# Fitting a minibinder to an acidic helical surface

How does a small protein grip a surface crowded with negative charge? The site on this target, an orphan protein from Alteromonadaceae, consists of helices in which glutamates and aspartates surround a few tyrosine and aliphatic side chains. Carboxylates are comfortable in water, so a binder must compensate for any water it displaces.

The target sequence, possibly one domain of the protein: MKYTILVASLLFAMSTAAEDRPVADADLVQEYKTYCMEIAEDEGTGKLSMDEFLLSCINDELESEGYQPITSVPK

The starting binder, a 72-residue minibinder: QQQQNLSPAEKAARRALMRRIIRIVKRMIKNGVSPETIIRIVREIAKRMPRRYARMLLRRVERLLKKHEEQQ

A model of the two together, with the target as the first chain:
């Protein structure tokens, strides 16, 4: 019983620490959108729609730089 | 060096450079150069780039090599 509470507390702490990543500014997101659109034009989107591809592609770049992912592709 | 301070013209020039490198990589793939050799060459090119663009280039080259392998 007592060890279950300690384990749950540690898991919650680790989860909240991951959400401290910075939010990318709009100019950086737009730069990645432009880049990812070039990739889509050159190589296609495979099985994904354009929006699905852009979201995935932009988030790969953002996460590699330590930013929070976005939930929608900006216009 | 700081990507967040680049002008729109400099960002466009970086993308144009990456397009040229990708064209060279596609030719190496077509000519049967091994993936290991291609990656080694691209890593040498990437050493001369800001870290952000080096990561973008390497990720894109790995995507191309994986796509080519799946088509074999």
């Amino acid at each position: 019983m007592k060890y279950t509470i300690l384990v749950a507390s540690l898991l919650f702490a680790m989860s909240t620490a991951a959400e401290d990543r910075p939010v990318a500014d709009a100019d950086l997101v737009q730069e990645y959108k432009t880049y990812c659109m070039e990739i889509a034009e050159d190589e296609g989107t495979g099985k994904l729609s354009m929006d699905e591809f852009l979201l995935s592609c932009i988030n790969d770049e953002l996460e590699s730089e330590g930013y929070q992912p976005i939930t929608s592709v900006p216009k | 060096q700081q990507q967040q301070n680049l002008s729109p013209a400099e960002k466009a020039a970086r993308r144009a450079l990456m397009r040229r490198i990708i064209r060279i990589v596609k030719r190496m793939i077509k000519n049967g150069v091994s993936p290991e050799t291609i990656i080694r060459i691209v890593r040498e090119i990437a050493k001369r780039m800001p870290r952000r663009y080096a990561r973008m280039l390497l990720r894109r080259v790995e995507r191309l090599l994986k796509k080519h392998e799946e088509q074999q």

All structures and effects on binding here are computed predictions, with nothing measured. Each design makes replacements in the baseline, the best binder so far. Residues belong to the binder unless identified as the target's.

## Design 1: R51P + R60H

Q: In helix 3, R51 grazes target E65, while R60 rests against target Y35 and I39 and forms salt bridges with target D42 and E43. What is the predicted effect of R51P + R60H on binding?

A: Neutral, so the baseline stays. P51 has no lasting contact. H60 hydrogen-bonds to target Y35 and E43, and K26 switches from target D42 to E43. These contacts may offset the lost arginine salt bridges, or the proline may compensate.

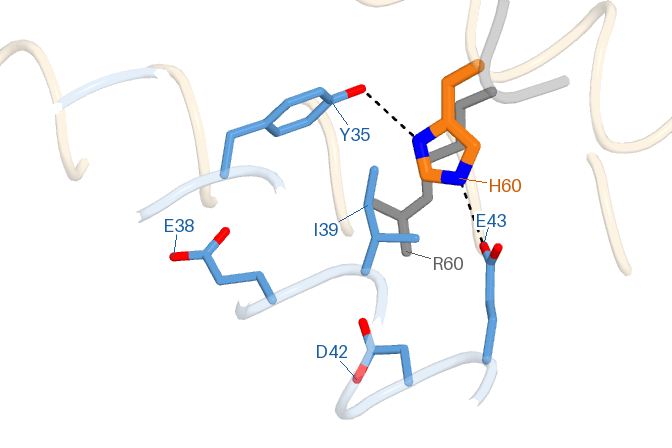
R60H, with the old side chain gray, the new one orange, and target Y35, E38, I39, D42 and E43 blue. Each close-up shows one of several predicted models, with close polar atoms joined by dashes; the description keeps to bonds found in a majority of the models.

## Design 2: R60H + K67R

Q: R60 pairs with target D42 and E43, and K67, farther along helix 3, hydrogen-bonds to the backbone of target E43. Does R60H + K67R improve complementarity?

A: No, predicted binding worsens. H60 again hydrogen-bonds to target Y35 and E43, while R67 only brushes the latter. Giving up both the salt bridges at position 60 and the backbone bond may explain the decline.

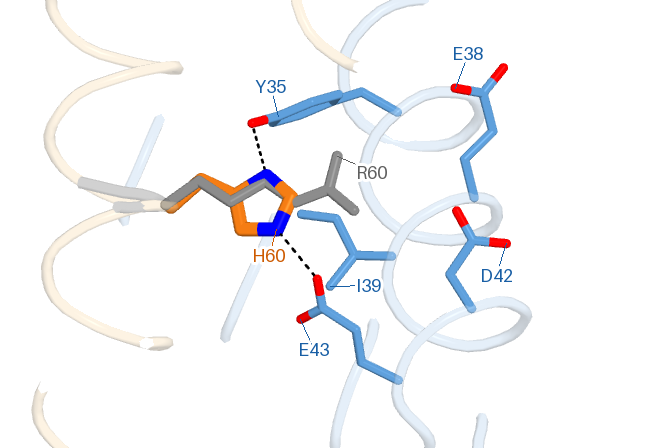
R60H beside target Y35, I39, D42 and E43.

## Design 3: I22H + R51Y

Q: I22 in helix 1 lightly touches target D42, as R51 does target E65. Does I22H + R51Y confer improved recognition?

A: No, predicted recognition worsens greatly. The binder cannot be placed reliably on the target, and the faint original contacts do not explain so large a loss.

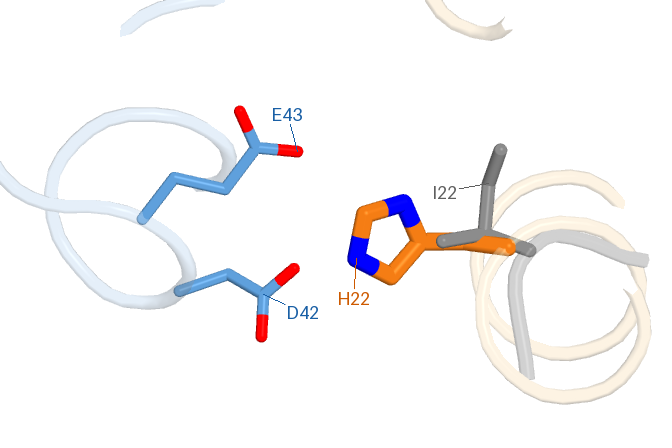
I22H laid onto the baseline's pose, near target D42 and E43.

## Design 4: R55N + R60N

Q: R55 in helix 3 pairs with target E65 and hydrogen-bonds to the backbone of target S64, while R60 bridges target D42 and E43. Does R55N + R60N compromise recognition?

A: Yes, predicted recognition is severely compromised, and no dependable pose emerges. Asparagine is short and neutral, so the pair probably removes needed reach and charge at two acidic patches.

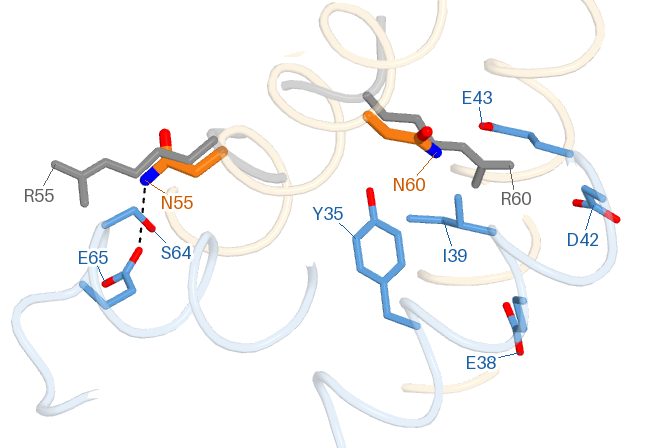
R55N and R60N with target Y35, D42, E43, S64 and E65.

## Design 5: Q3D + R27D

Q: Neither Q3, in a loop, nor R27, in helix 1, keeps contact with the target. How does Q3D + R27D affect affinity?

A: Predicted affinity increases, and this design becomes the baseline. Neither aspartate engages the target, and R52 stops packing against target Y32, so contacts do not explain the gain. Added negative charge might ease repulsion within this very basic binder.

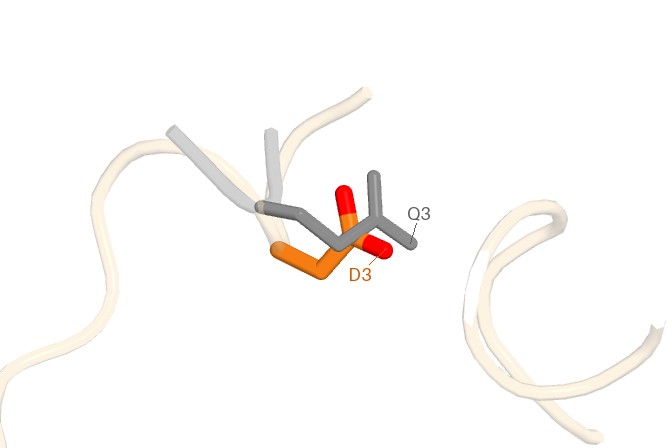
Q3D, with no target residue close enough to draw.

## Design 6: R60H + R63K

Q: R60 lies against target I39 and bridges target D42 and E43. One turn along, R63 skims target I39, F53, C57 and D60. What is the likely effect of R60H + R63K?

A: A large predicted loss in binding. H60 hydrogen-bonds to target Y35 and E43, and K63 pairs with target D60. Target D42 loses its salt bridges to positions 26 and 60, but that also happens in design 1, so it is at most a partial explanation.

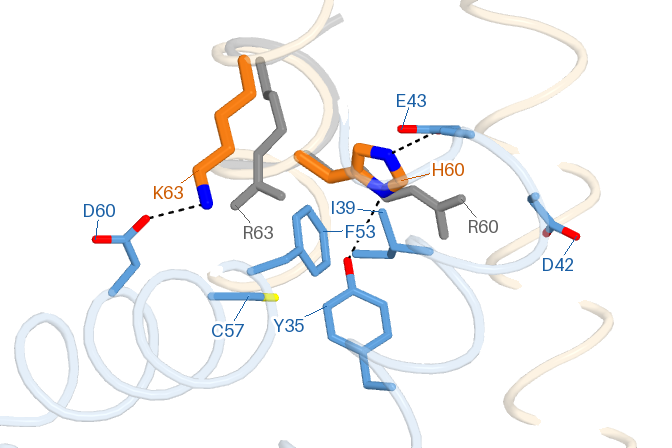
R60H and R63K near target Y35, I39, D42, E43 and D60.

## Design 7: K26R + R63K

Q: K26 in helix 1 forms a salt bridge with target D42, while R63 has only glancing contacts, including target D60. What is the predicted effect of K26R + R63K, in brief?

A: Strongly negative. R26 pairs with target E43 and K63 with target D60. R19 shifts from target E38 to D42, which loses its bridge to R60. Although charge is conserved, the altered side-chain shapes may rearrange the pairings unfavorably.

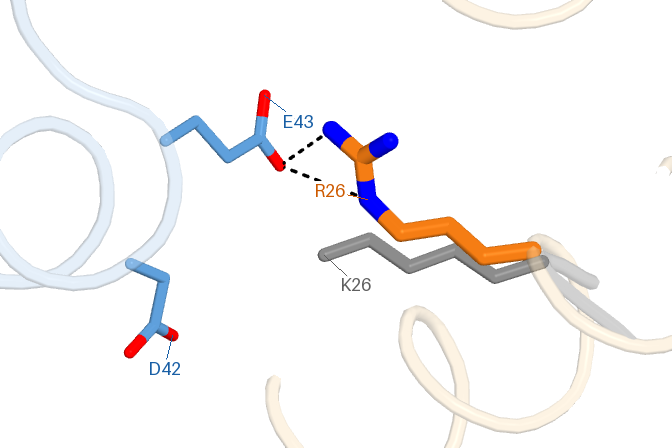
K26R beside target D42 and E43.

## Design 8: K26R + R60H

Q: K26 and R60 share target D42 as a partner, and R60 also reaches target I39 and E43. Does K26R + R60H improve complementarity at the interface?

A: No, modelled binding worsens sharply. R26 pairs with target E43, H60 hydrogen-bonds to target Y35 and E43, and R52 loses its hydrogen bond to target Y32. Together, the lost bond and the lost bridges to target D42 may outweigh the new contacts.

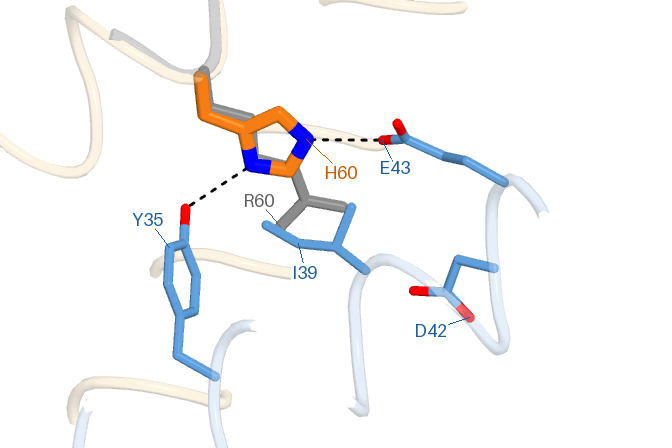
R60H among target Y35, I39, D42 and E43.

## Design 9: K26R + K66Q

Q: K26 pairs with target D42, whereas K66 in helix 3 has no regular partner on the target. Does K26R + K66Q improve recognition?

A: No, predicted recognition is far worse, and the binder's placement is uncertain. Suspicion falls on K26R because it alters a direct contact, but K66Q may contribute.

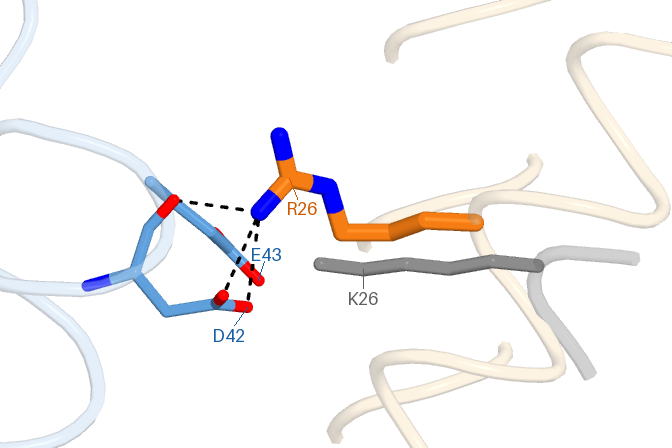
K26R with target D42 and E43.

## Design 10: K26R + I45V

Q: K26 bridges to target D42, and I45 in helix 2 makes no sustained target contact. Does K26R + I45V compromise recognition?

A: Yes, heavily, according to the prediction. R26 keeps the bridge to target D42, V45 stays out of the interface, and R52 regains packing against target Y32. These contacts do not account for the loss. The bulkier arginine may fit poorly, or the smaller valine may loosen the binder's fold.

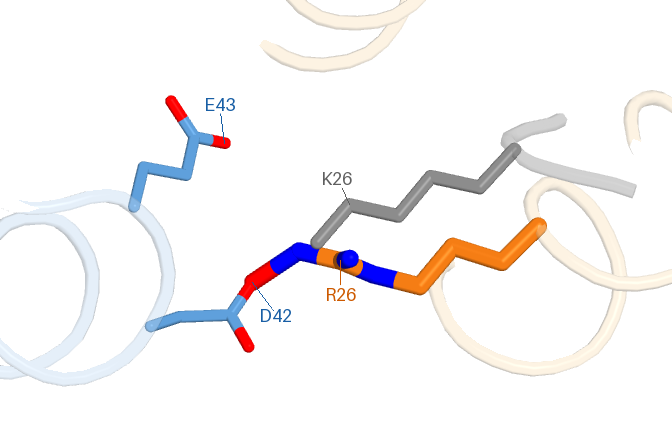
K26R near target D42 and E43.

## Design 11: R63D + L64Y

Q: In helix 3, R63 brushes target I39, F53, C57 and D60, and L64 leans on target E43. What does R63D + L64Y do to affinity?

A: Computed affinity decreases steeply, with no trustworthy pose. Aspartate could repel target D60, and tyrosine could be too bulky for the leucine's place.

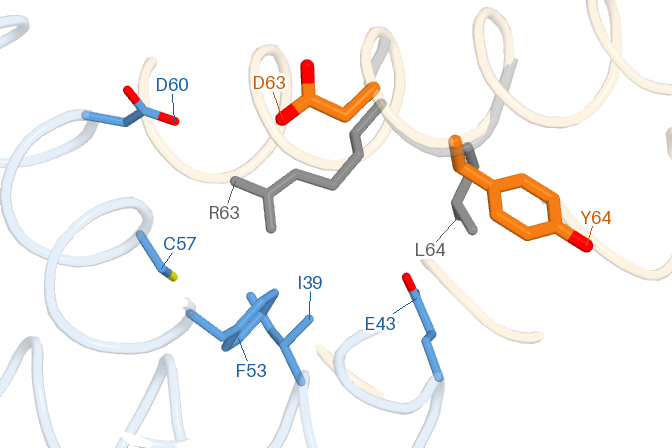
R63D and L64Y laid onto the baseline's pose, near target I39, E43, F53, C57 and D60.

## Design 12: Y53R + R59Y

Q: In helix 3, Y53 hydrogen-bonds to target E31, while R59 pairs with target E61 and hydrogen-bonds to target S64. What is the likely effect of Y53R + R59Y?

A: A large loss in binding is expected, and the complex has no reliable arrangement. Tyrosine cannot reproduce the salt bridge at position 59. Since net charge is unchanged, the placement of charged and aromatic groups probably matters.

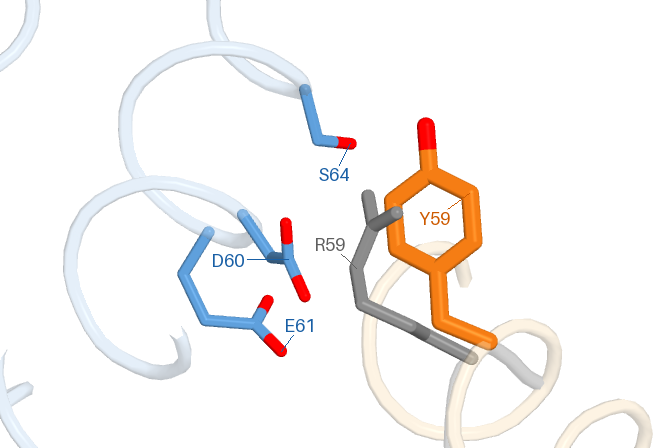
R59Y laid onto the baseline's pose, beside target D60, E61 and S64.

## Design 13: K11Q + R14V

Q: In helix 1, K11 rests against target E31, and R14 has no persistent target contact. What is the predicted effect of K11Q + R14V on binding?

A: Positive, and both replacements join the baseline. Q11 still lies against target E31, and V14 has no target partner. Y53 gains packing against target E31, while R52 loses it with target L28. K11 forms no salt bridge, so its charge may be dispensable, and shedding two positive charges may steady helix 1.

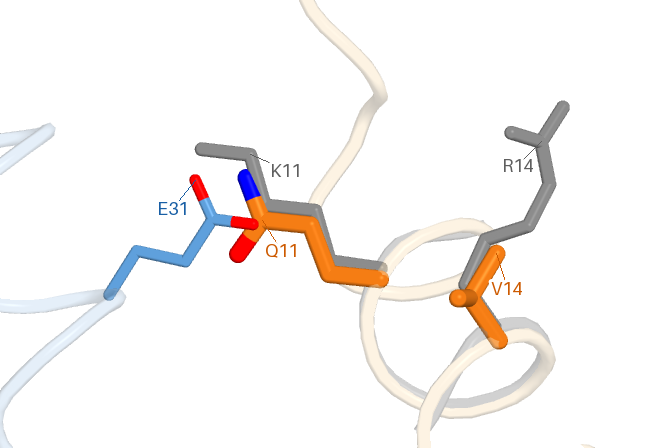
K11Q and R14V with target E31.

## Design 14: Q11R + K67R

Q: Q11 sits against target E31, and K67 bonds to the backbone of target E43. Does Q11R + K67R improve complementarity?

A: No, predicted binding becomes much worse. R11 still touches target E31, and R67 trades the backbone bond for a salt bridge with target E43. L64 loses its packing there, and R52 its hydrogen bond to target Y32. The added ion pair apparently does not repay these losses.

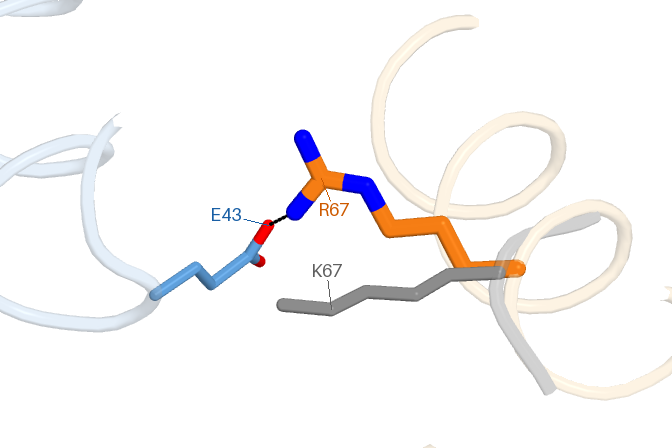
K67R beside target E43.

## Design 15: R19N + M56V

Q: R19 in helix 1 pairs with target E38. M56 in helix 3 nestles against target Y32 and Y35, with a backbone hydrogen bond to the latter. Does R19N + M56V confer improved recognition?

A: No, computed recognition falls drastically, leaving no credible pose. Asparagine lacks the charge for a salt bridge, and short, branched valine probably cannot cover both tyrosines. Either change could be responsible.

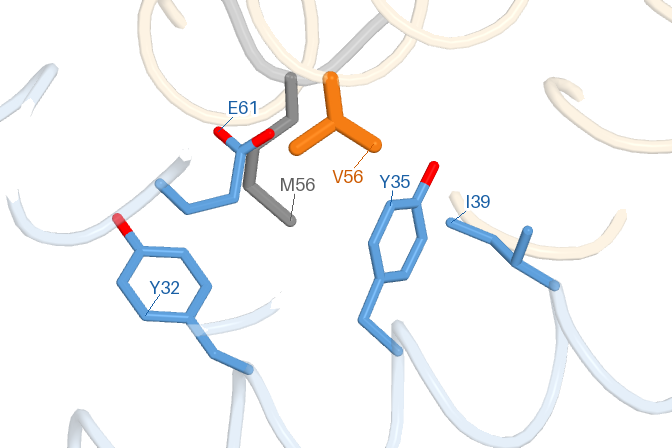
M56V among target Y32, Y35, I39 and E61.

## Design 16: K30A + R60H

Q: K30 in helix 1 has no stable target contact, while R60 engages target I39, D42 and E43. Does K30A + R60H compromise recognition?

A: Yes, predicted recognition suffers greatly. H60 hydrogen-bonds to target Y35 and E43, K26 moves from target D42 to E43, and L64 loses its packing. Design 1 tolerates similar changes, so the accompanying replacement or the different baseline probably matters.

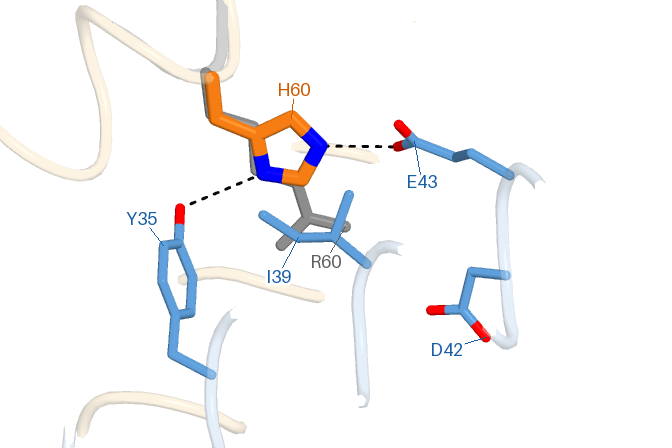
R60H with target Y35, I39, D42 and E43.

## Design 17: Q11R + R60H

Q: Q11 touches target E31, and R60 bridges target D42 and E43. How does Q11R + R60H affect affinity?

A: Predicted affinity decreases sharply. H60 again hydrogen-bonds to target Y35 and E43. R11 and R15 both pair with target E31, R15 gives up its packing against target T34 and its bridge to target E38, and R52 loses its bond to target Y32. The new pairings may displace more useful ones.

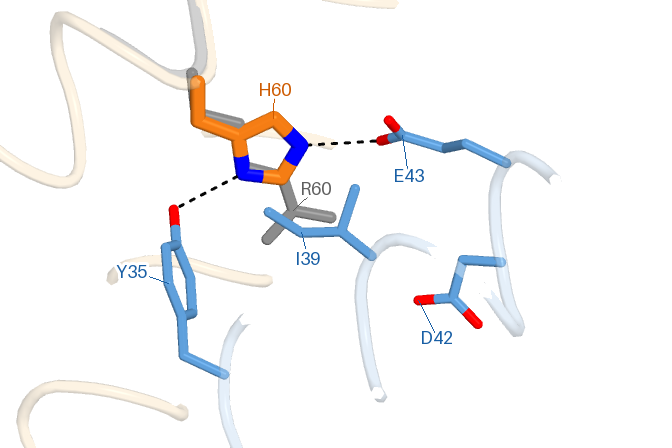
R60H near target Y35, I39, D42 and E43.

## Design 18: Q11E + R52K

Q: Q11 lies against target E31. R52 in helix 3 pairs with that glutamate, hydrogen-bonds to target Y32 and rests on target E65. What is the likely effect of Q11E + R52K?

A: A large predicted loss in binding, with no convincing placement. E11 may repel target E31, and lysine may be unable to serve several partners as arginine's broad guanidinium group does.

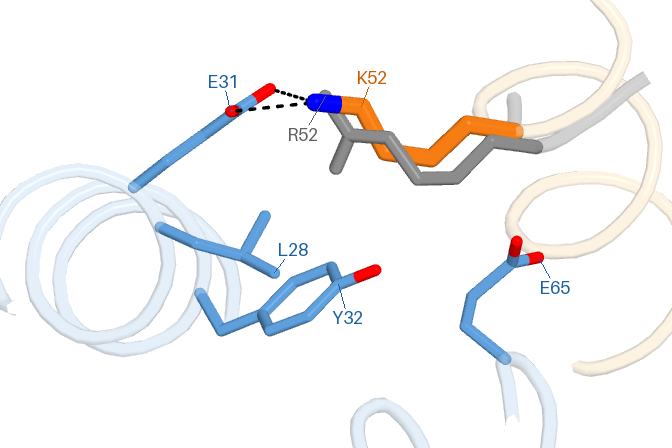
R52K among target L28, E31, Y32 and E65.

## What this target wants from a binder

The best binder is design 13, carrying Q3D + K11Q + R14V + R27D. It is predicted to bind far better than the start, and its interface is modelled with confidence.

Its sequence: QQDQNLSPAEQAAVRALMRRIIRIVKDMIKNGVSPETIIRIVREIAKRMPRRYARMLLRRVERLLKKHEEQQ

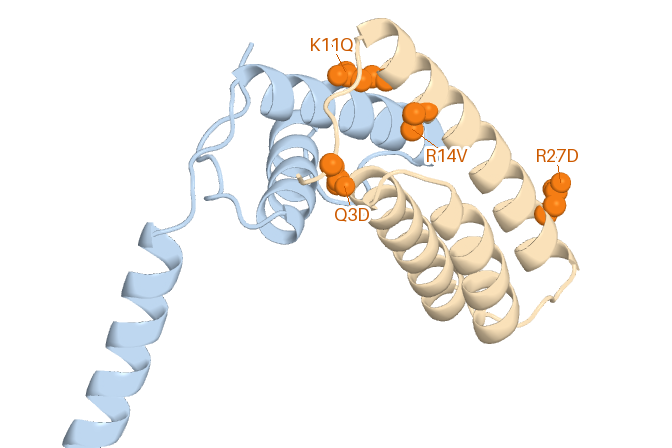
The final complex, with the target pale blue, the binder pale orange and side chains that differ from the start as orange spheres.

The predictions favor a nonpolar center ringed by long, basic side chains. M18 and M56 cover target Y35, M56 also meets target Y32, and L64 rests on target E43. In helix 1, R15 and R19 pair with target E38, and K26 with target D42. In helix 3, R52, R55, R59 and R63 pair with target E31, E65, E61 and D60, respectively, while R60 spans target D42 and E43. Neutral, polar Q11 and Y53 meet target E31, and K67 bonds to the target's backbone.

The predictions generally disfavor shortening these side chains or placing acids opposite the target's acids. Even conserving charge is no guarantee, since every design containing K26R, R52K, R63K or K67R fares worse. So do those with Q11R, and those with R60H at best break even. Because replacements come in pairs, individual blame remains an inference.

Both predicted gains lower the binder's net positive charge at positions that form no salt bridge with the target. The favored approach is to preserve the basic residues that have acidic partners and trim surplus positive charge elsewhere.